Engineer: The target is sporulation protein YqfC from Bacillales, or possibly one domain of it: MRTSLSRRLRQAVANLMEIPKDAILDLPRITIIGGLQLYVENHKGIVEFTDHRLRLALNQGEMIILGKHLVVKSIFSKEILIEGEIDGIQYVH

The starting minibinder is: SEEMKKLVVRMLNLLSNGIEGLDKVADIFEKHMKGESEEMQELIKEYRKVKAEAGPGDEEKEAEMQDILQQMSDVLQELARALDAQ

Analyst: Every structure and binding change here is a computed prediction, unconfirmed by measurement.

Engineer: Would the replacement Q77W disrupt binding?

Analyst: Yes, binding is predicted to suffer badly. Q77, on the binder's helix 4, lies against target F49 and V72 and hydrogen-bonds to the V72 backbone. With tryptophan, no reliable complex emerges. The bulky ring probably cannot reproduce the amide's fit, so the starting design remains the incumbent.

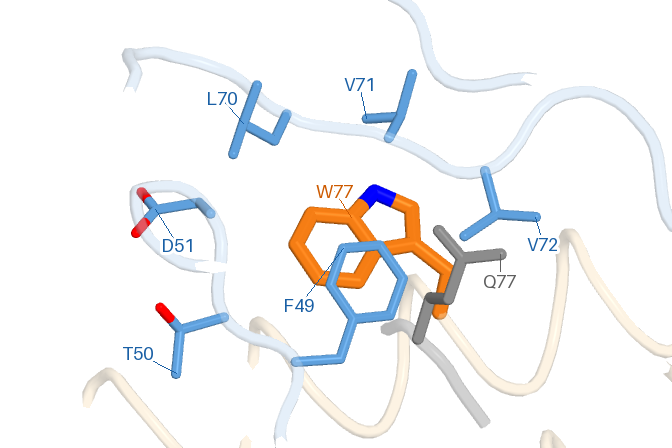
Q77W near target F49, V71 and V72, with the old side chain gray, the new one orange and target residues blue. These views use one predicted model apiece and draw its polar contacts as dashes; a bond that most other predictions lack is treated as absent in the text.

Engineer: Which direction does binding move with Q77M?

Analyst: Sharply downward in the prediction, again without a dependable bound structure. Methionine is close to glutamine in size but lacks its amide, suggesting that the bond to the target's V72 backbone matters beyond filling space.

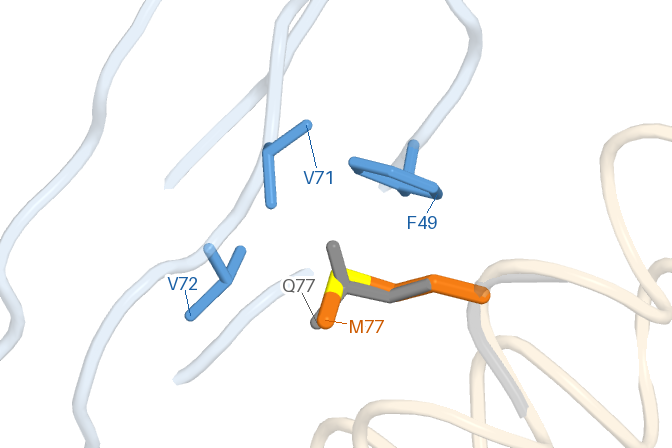
Q77M overlaid on the earlier pose, beside target F49, V71 and V72.

Engineer: After N17Q, does the binder bind more or less avidly?

Analyst: More avidly, the prediction says. On helix 1, N17 only grazes target S77, while the longer glutamine also brushes K44 and G45. Binder D84 loses its packing against target T50. Extra reach toward the target's loop may help, though such light contacts explain little. This variant becomes the incumbent.

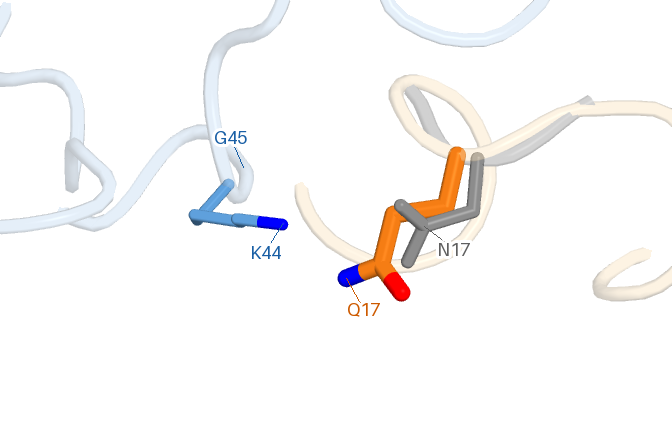
N17Q beside target K44 and G45.

Engineer: Is the binder improved by Q70E?

Analyst: It appears not; predicted binding falls steeply. Q70, on helix 4, rests against target S74 and I75 and hydrogen-bonds to the I75 backbone. Glutamate holds no stable contact. It has a similar shape but is charged and cannot donate a hydrogen bond, which plausibly explains the loss.

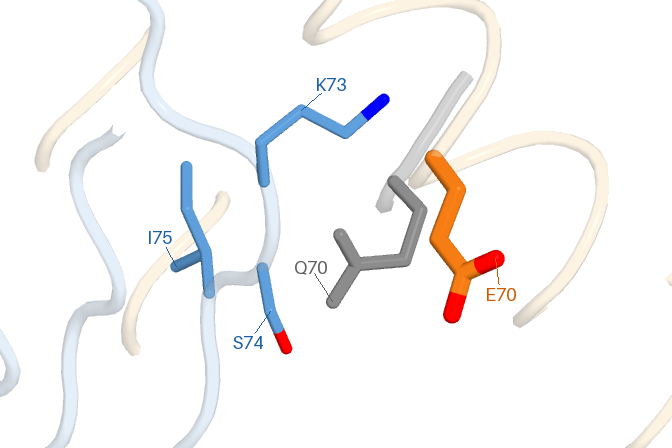
Q70E beside target K73, S74 and I75.

Engineer: Do L12H, L15F, R81F and D84I give the target a stronger partner than the incumbent?

Analyst: No, a much weaker one is predicted, with no trustworthy placement. On helix 1, L12 packs against target F49 and L15 skims I75. On helix 4, R81 forms a salt bridge with target D51 and bonds to the L70 backbone, while D84 lightly meets F49, T50 and D51. The new rings may crowd the interface, but no replacement can be singled out.

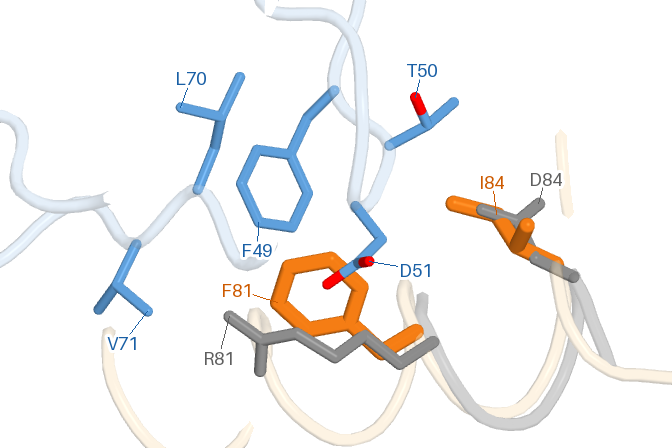
R81F and D84I overlaid on the earlier pose, near target F49, T50, D51 and L70.

Engineer: Would L12Y with L15Y disrupt binding?

Analyst: Yes, severely, by the prediction, and no convincing complex forms. The leucines lie by hydrophobic target residues F49 and I75, where two larger rings with polar hydroxyls may not fit.

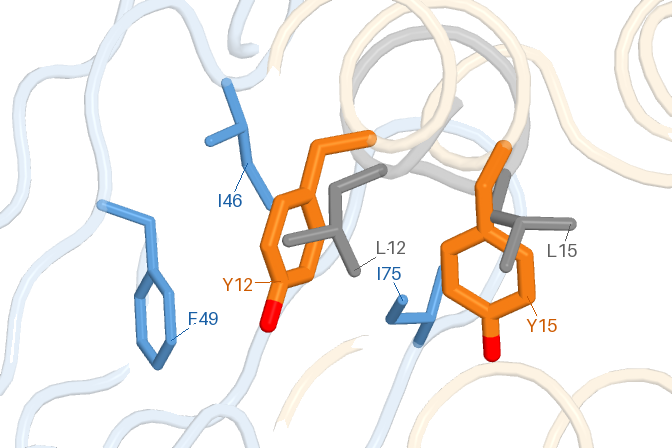
L12Y and L15Y overlaid on the earlier pose, near target I46, F49 and I75.

Engineer: Which way does binding move with K5R, Q17H, Q66E and S73A?

Analyst: Downward, as modelled. On helix 1, R5 loses the lysine's faint contact with target F49 and T50, while H17 settles against K44. On helix 4, A73 still grazes target I75 but not V72, and E66 loses the glutamine's bond to the I75 backbone. Binder Q70 gains a bond to the target's K73 backbone. Losing the amide at 66 is a plausible cause, but it is not isolated.

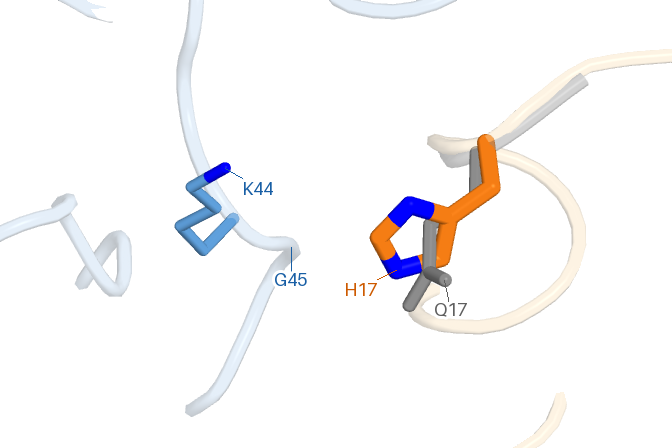
Q17H beside target K44 and G45.

Engineer: After K5Q and N13M, is binding more or less avid?

Analyst: Less avid, the model suggests. Q5 merely brushes target F49. N13, on helix 1, packs against target I46 and bonds to its backbone; methionine packs against G45 and I46 but forfeits that bond. Binder Q17 gains one to the target's K44 backbone. Position 13 may need a polar group, though K5Q could contribute.

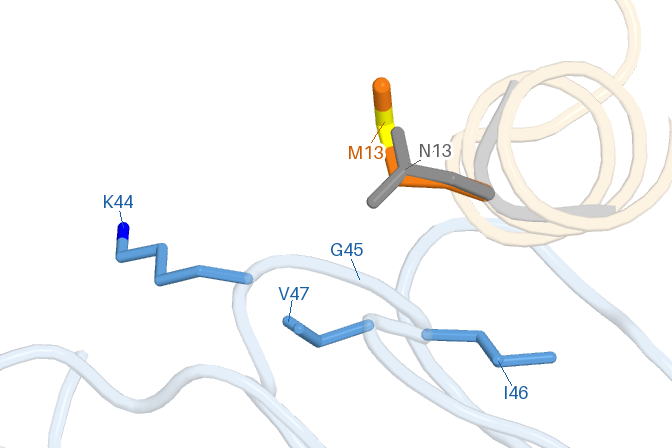
N13M near target G45, I46 and V47.

Engineer: Is the binder improved by K5Q with Q70M?

Analyst: Apparently not; computed binding worsens. Q5 has no lasting contact, and M70 only skims target K73, S74 and I75. Both binder bonds to the I75 backbone, from positions 66 and 70, disappear. Binder L12 and S16 lose packing, while V9 and D84 gain some and S16 gains a backbone bond to target S77. This fits a need for the amide at 70, without separating the replacements.

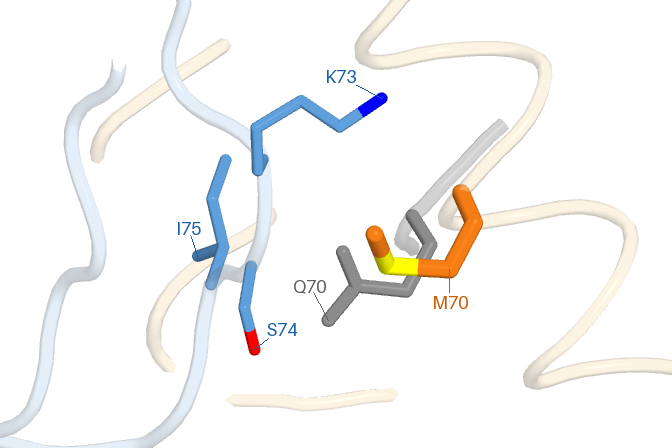
Q70M beside target K73, S74 and I75.

Engineer: Do V9I and D74Y make a stronger partner?

Analyst: Yes, a stronger one is predicted. On helix 1, V9 packs against target V47, and isoleucine extends that to E48 and F49. On helix 4, D74 hardly reaches target V72, whereas tyrosine lies against K73 and bonds to its backbone. Both cover more of the target's strands, so either could be responsible. Both enter the incumbent.

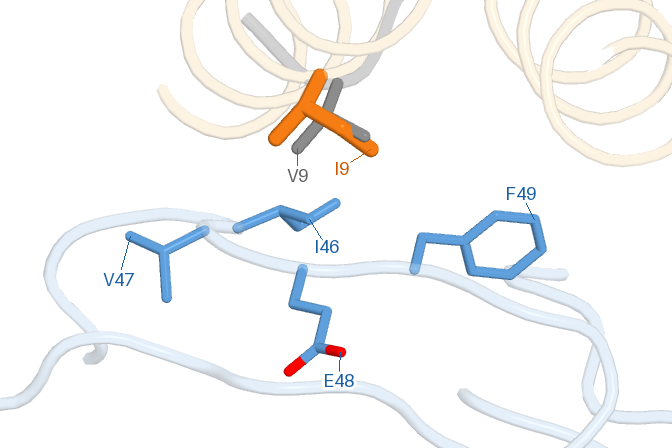
V9I near target V47, E48 and F49.

Engineer: Would K5V, L12E, L15E and Q70R disrupt binding?

Analyst: Yes, heavy disruption is predicted, leaving no credible pose. In the incumbent, K5 bonds to the target's F49 backbone, L12 packs against I46 and F49, L15 skims I75, and Q70 bonds to the I75 backbone. Charges beside hydrophobic residues are probably costly, as is removing the amide, but the effects are entangled.

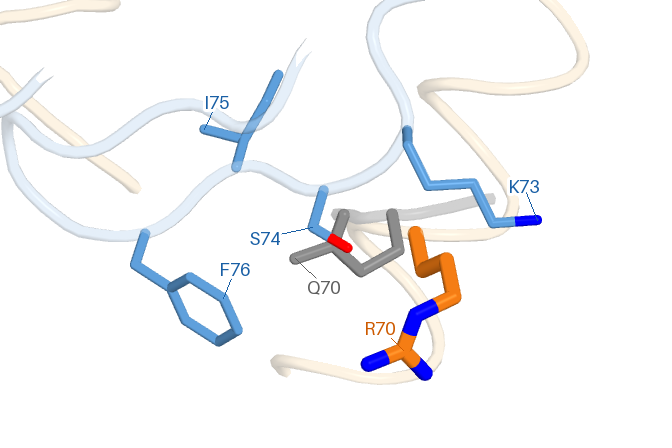
Q70R overlaid on the earlier pose, near target K73, S74, I75 and F76.

Engineer: Which direction does binding take with R10E, N13S, K24E and R81L?

Analyst: Upward, according to the prediction. Positions 10, on helix 1, and 24, on helix 2, have no steady target contact before or after. S13 keeps the bond to the target's I46 backbone and adds packing against G45. L81 gives up the salt bridge to target D51 and the bond to L70, but packs against T50 and D51 as well as F49. Binder S16 gains a backbone bond with target K78, while I9 loses its packing on E48. The salt bridge therefore looks dispensable, though no single replacement earns the credit. All four carry forward.

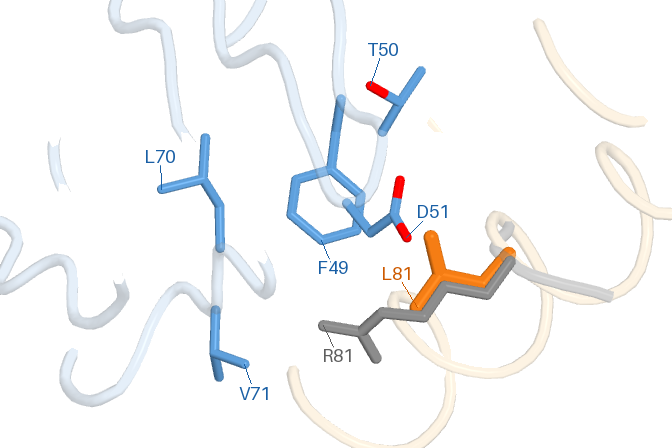
R81L near target F49, T50, D51 and L70.

Engineer: After Y74W, is binding more or less avid?

Analyst: Apparently neither; predicted binding is about the same. Tryptophan keeps the bond to the target's K73 backbone but loses the packing against that residue, hinting that the bond matters more. The incumbent keeps tyrosine.

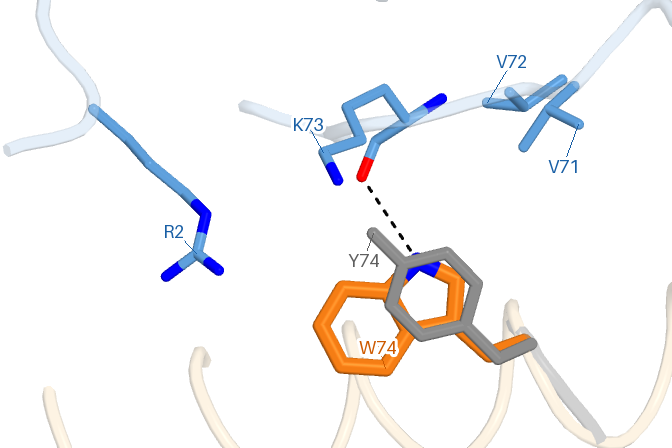
Y74W near target V71, V72 and K73.

Engineer: Is the binder improved by S16E?

Analyst: It appears not; modelled binding drops greatly. S16, on helix 1, sits against target I46 and shares a backbone bond with K78. Glutamate loses that bond, though it bonds to H43 and the I46 backbone and packs against H43, G45, I46, I75 and I80. Binder L15 gains packing, while S13, Q70 and A80 each lose some. Wedging a charge among isoleucines probably costs more than the added contacts return.

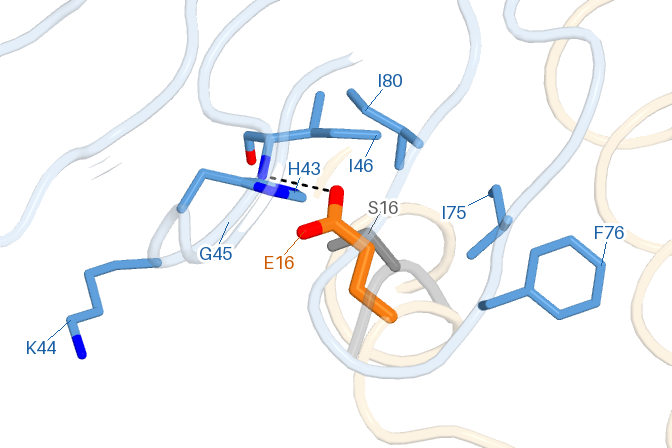
S16E near target H43, G45, I46, I75 and I80.

Engineer: Does Q17P give the target a stronger partner?

Analyst: No, a weaker one is expected. Q17 brushes target H43, K44, G45, S77 and K78; proline grazes only S77. Binder L15 gains packing against target I75, but Q70 loses it, and S16 loses its packing against I46. Proline lacks the backbone NH that helices rely on and may distort helix 1.

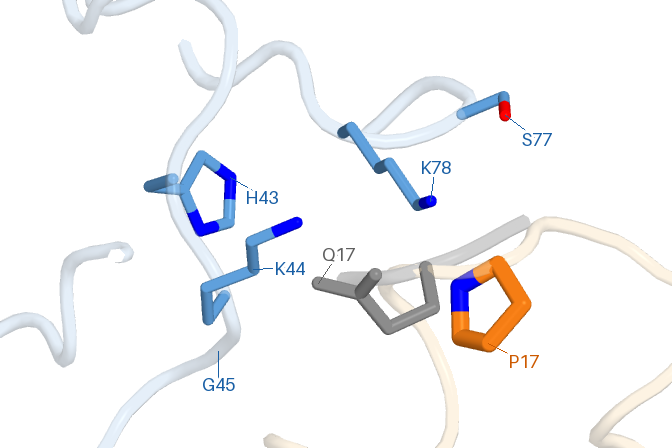
Q17P near target H43, K44, G45, S77 and K78.

Engineer: Would S73H with Y74R disrupt binding?

Analyst: Yes, the predicted loss is large. H73 packs against target V72 and I75, which serine only skims, but R74 loses the tyrosine's bond and packing with target K73. Binder Q17 and Q77 gain contacts, while A80 loses its packing against target F49. Histidine may crowd the strand, or arginine may be repelled by the lysine.

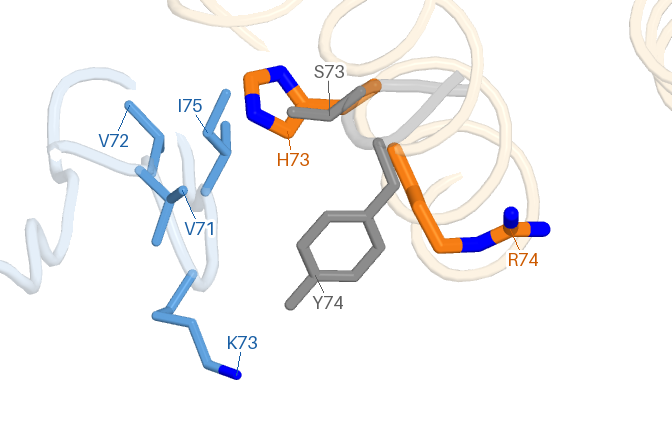
S73H and Y74R near target V72, K73 and I75.

Engineer: Which way does binding move with Q17W and Q77M?

Analyst: Far downward, as computed. W17 turns light contacts into packing against target K44 and K78, while binder S13 loses its packing against G45. M77 still lies against target F49 and V72 but lacks the bond to the V72 backbone. Q77M alone also fares badly, making it the likelier cause.

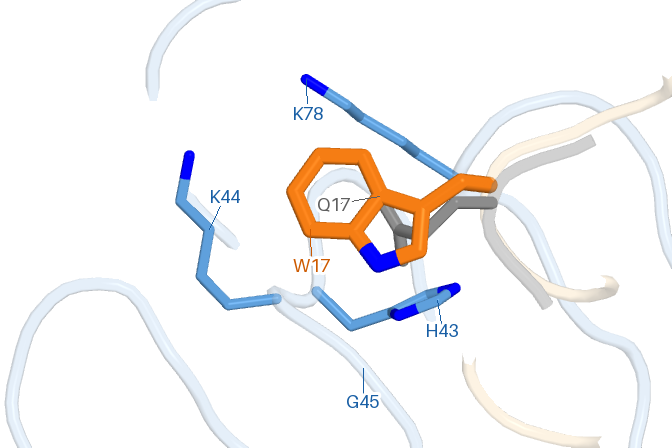
Q17W near target H43, K44, G45 and K78.

Engineer: Which design is best overall?

Analyst: The incumbent carrying V9I, R10E, N13S, N17Q, K24E, D74Y and R81L, predicted to bind far better than the start, with a confidently modelled interface. Its sequence is: SEEMKKLVIEMLSLLSQGIEGLDEVADIFEKHMKGESEEMQELIKEYRKVKAEAGPGDEEKEAEMQDILQQMSYVLQELALALDAQ

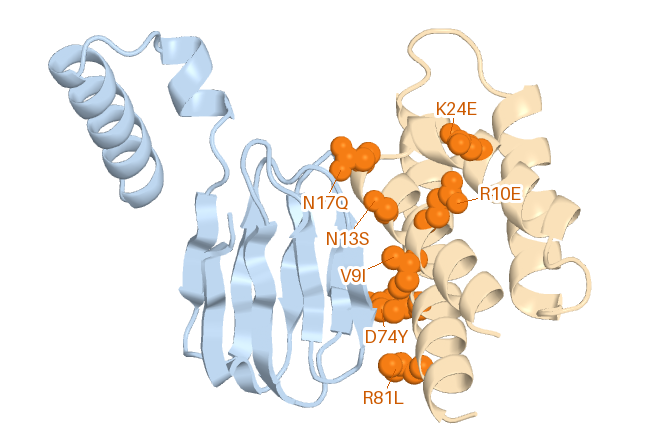
The final complex, with the target pale blue, the binder pale orange and side chains differing from the start as orange spheres.

Engineer: What does this target want from a binder?

Analyst: The predictions favor hydrogen bonds to its exposed backbone, flanked by moderate hydrophobic packing. On helix 4, glutamines at 66 and 70 bond to target I75, and Q77 bonds to V72. Single replacements support Q70 and Q77 most directly. Tyrosine or tryptophan at 74 bonds to target K73.

On helix 1, the favored design uses K5 to bond with target F49, small serines at 13 and 16 against I46, and glutamine at 17 beside the loops. Binder I9, A80 and L81 pack against target F49, and L69 covers I75.

The predictions disfavor replacing those bonding glutamines, glutamate at 16 and proline at 17. From combined replacements, they also argue against rings or charges at 12 and 15, and histidine at 73 paired with arginine at 74.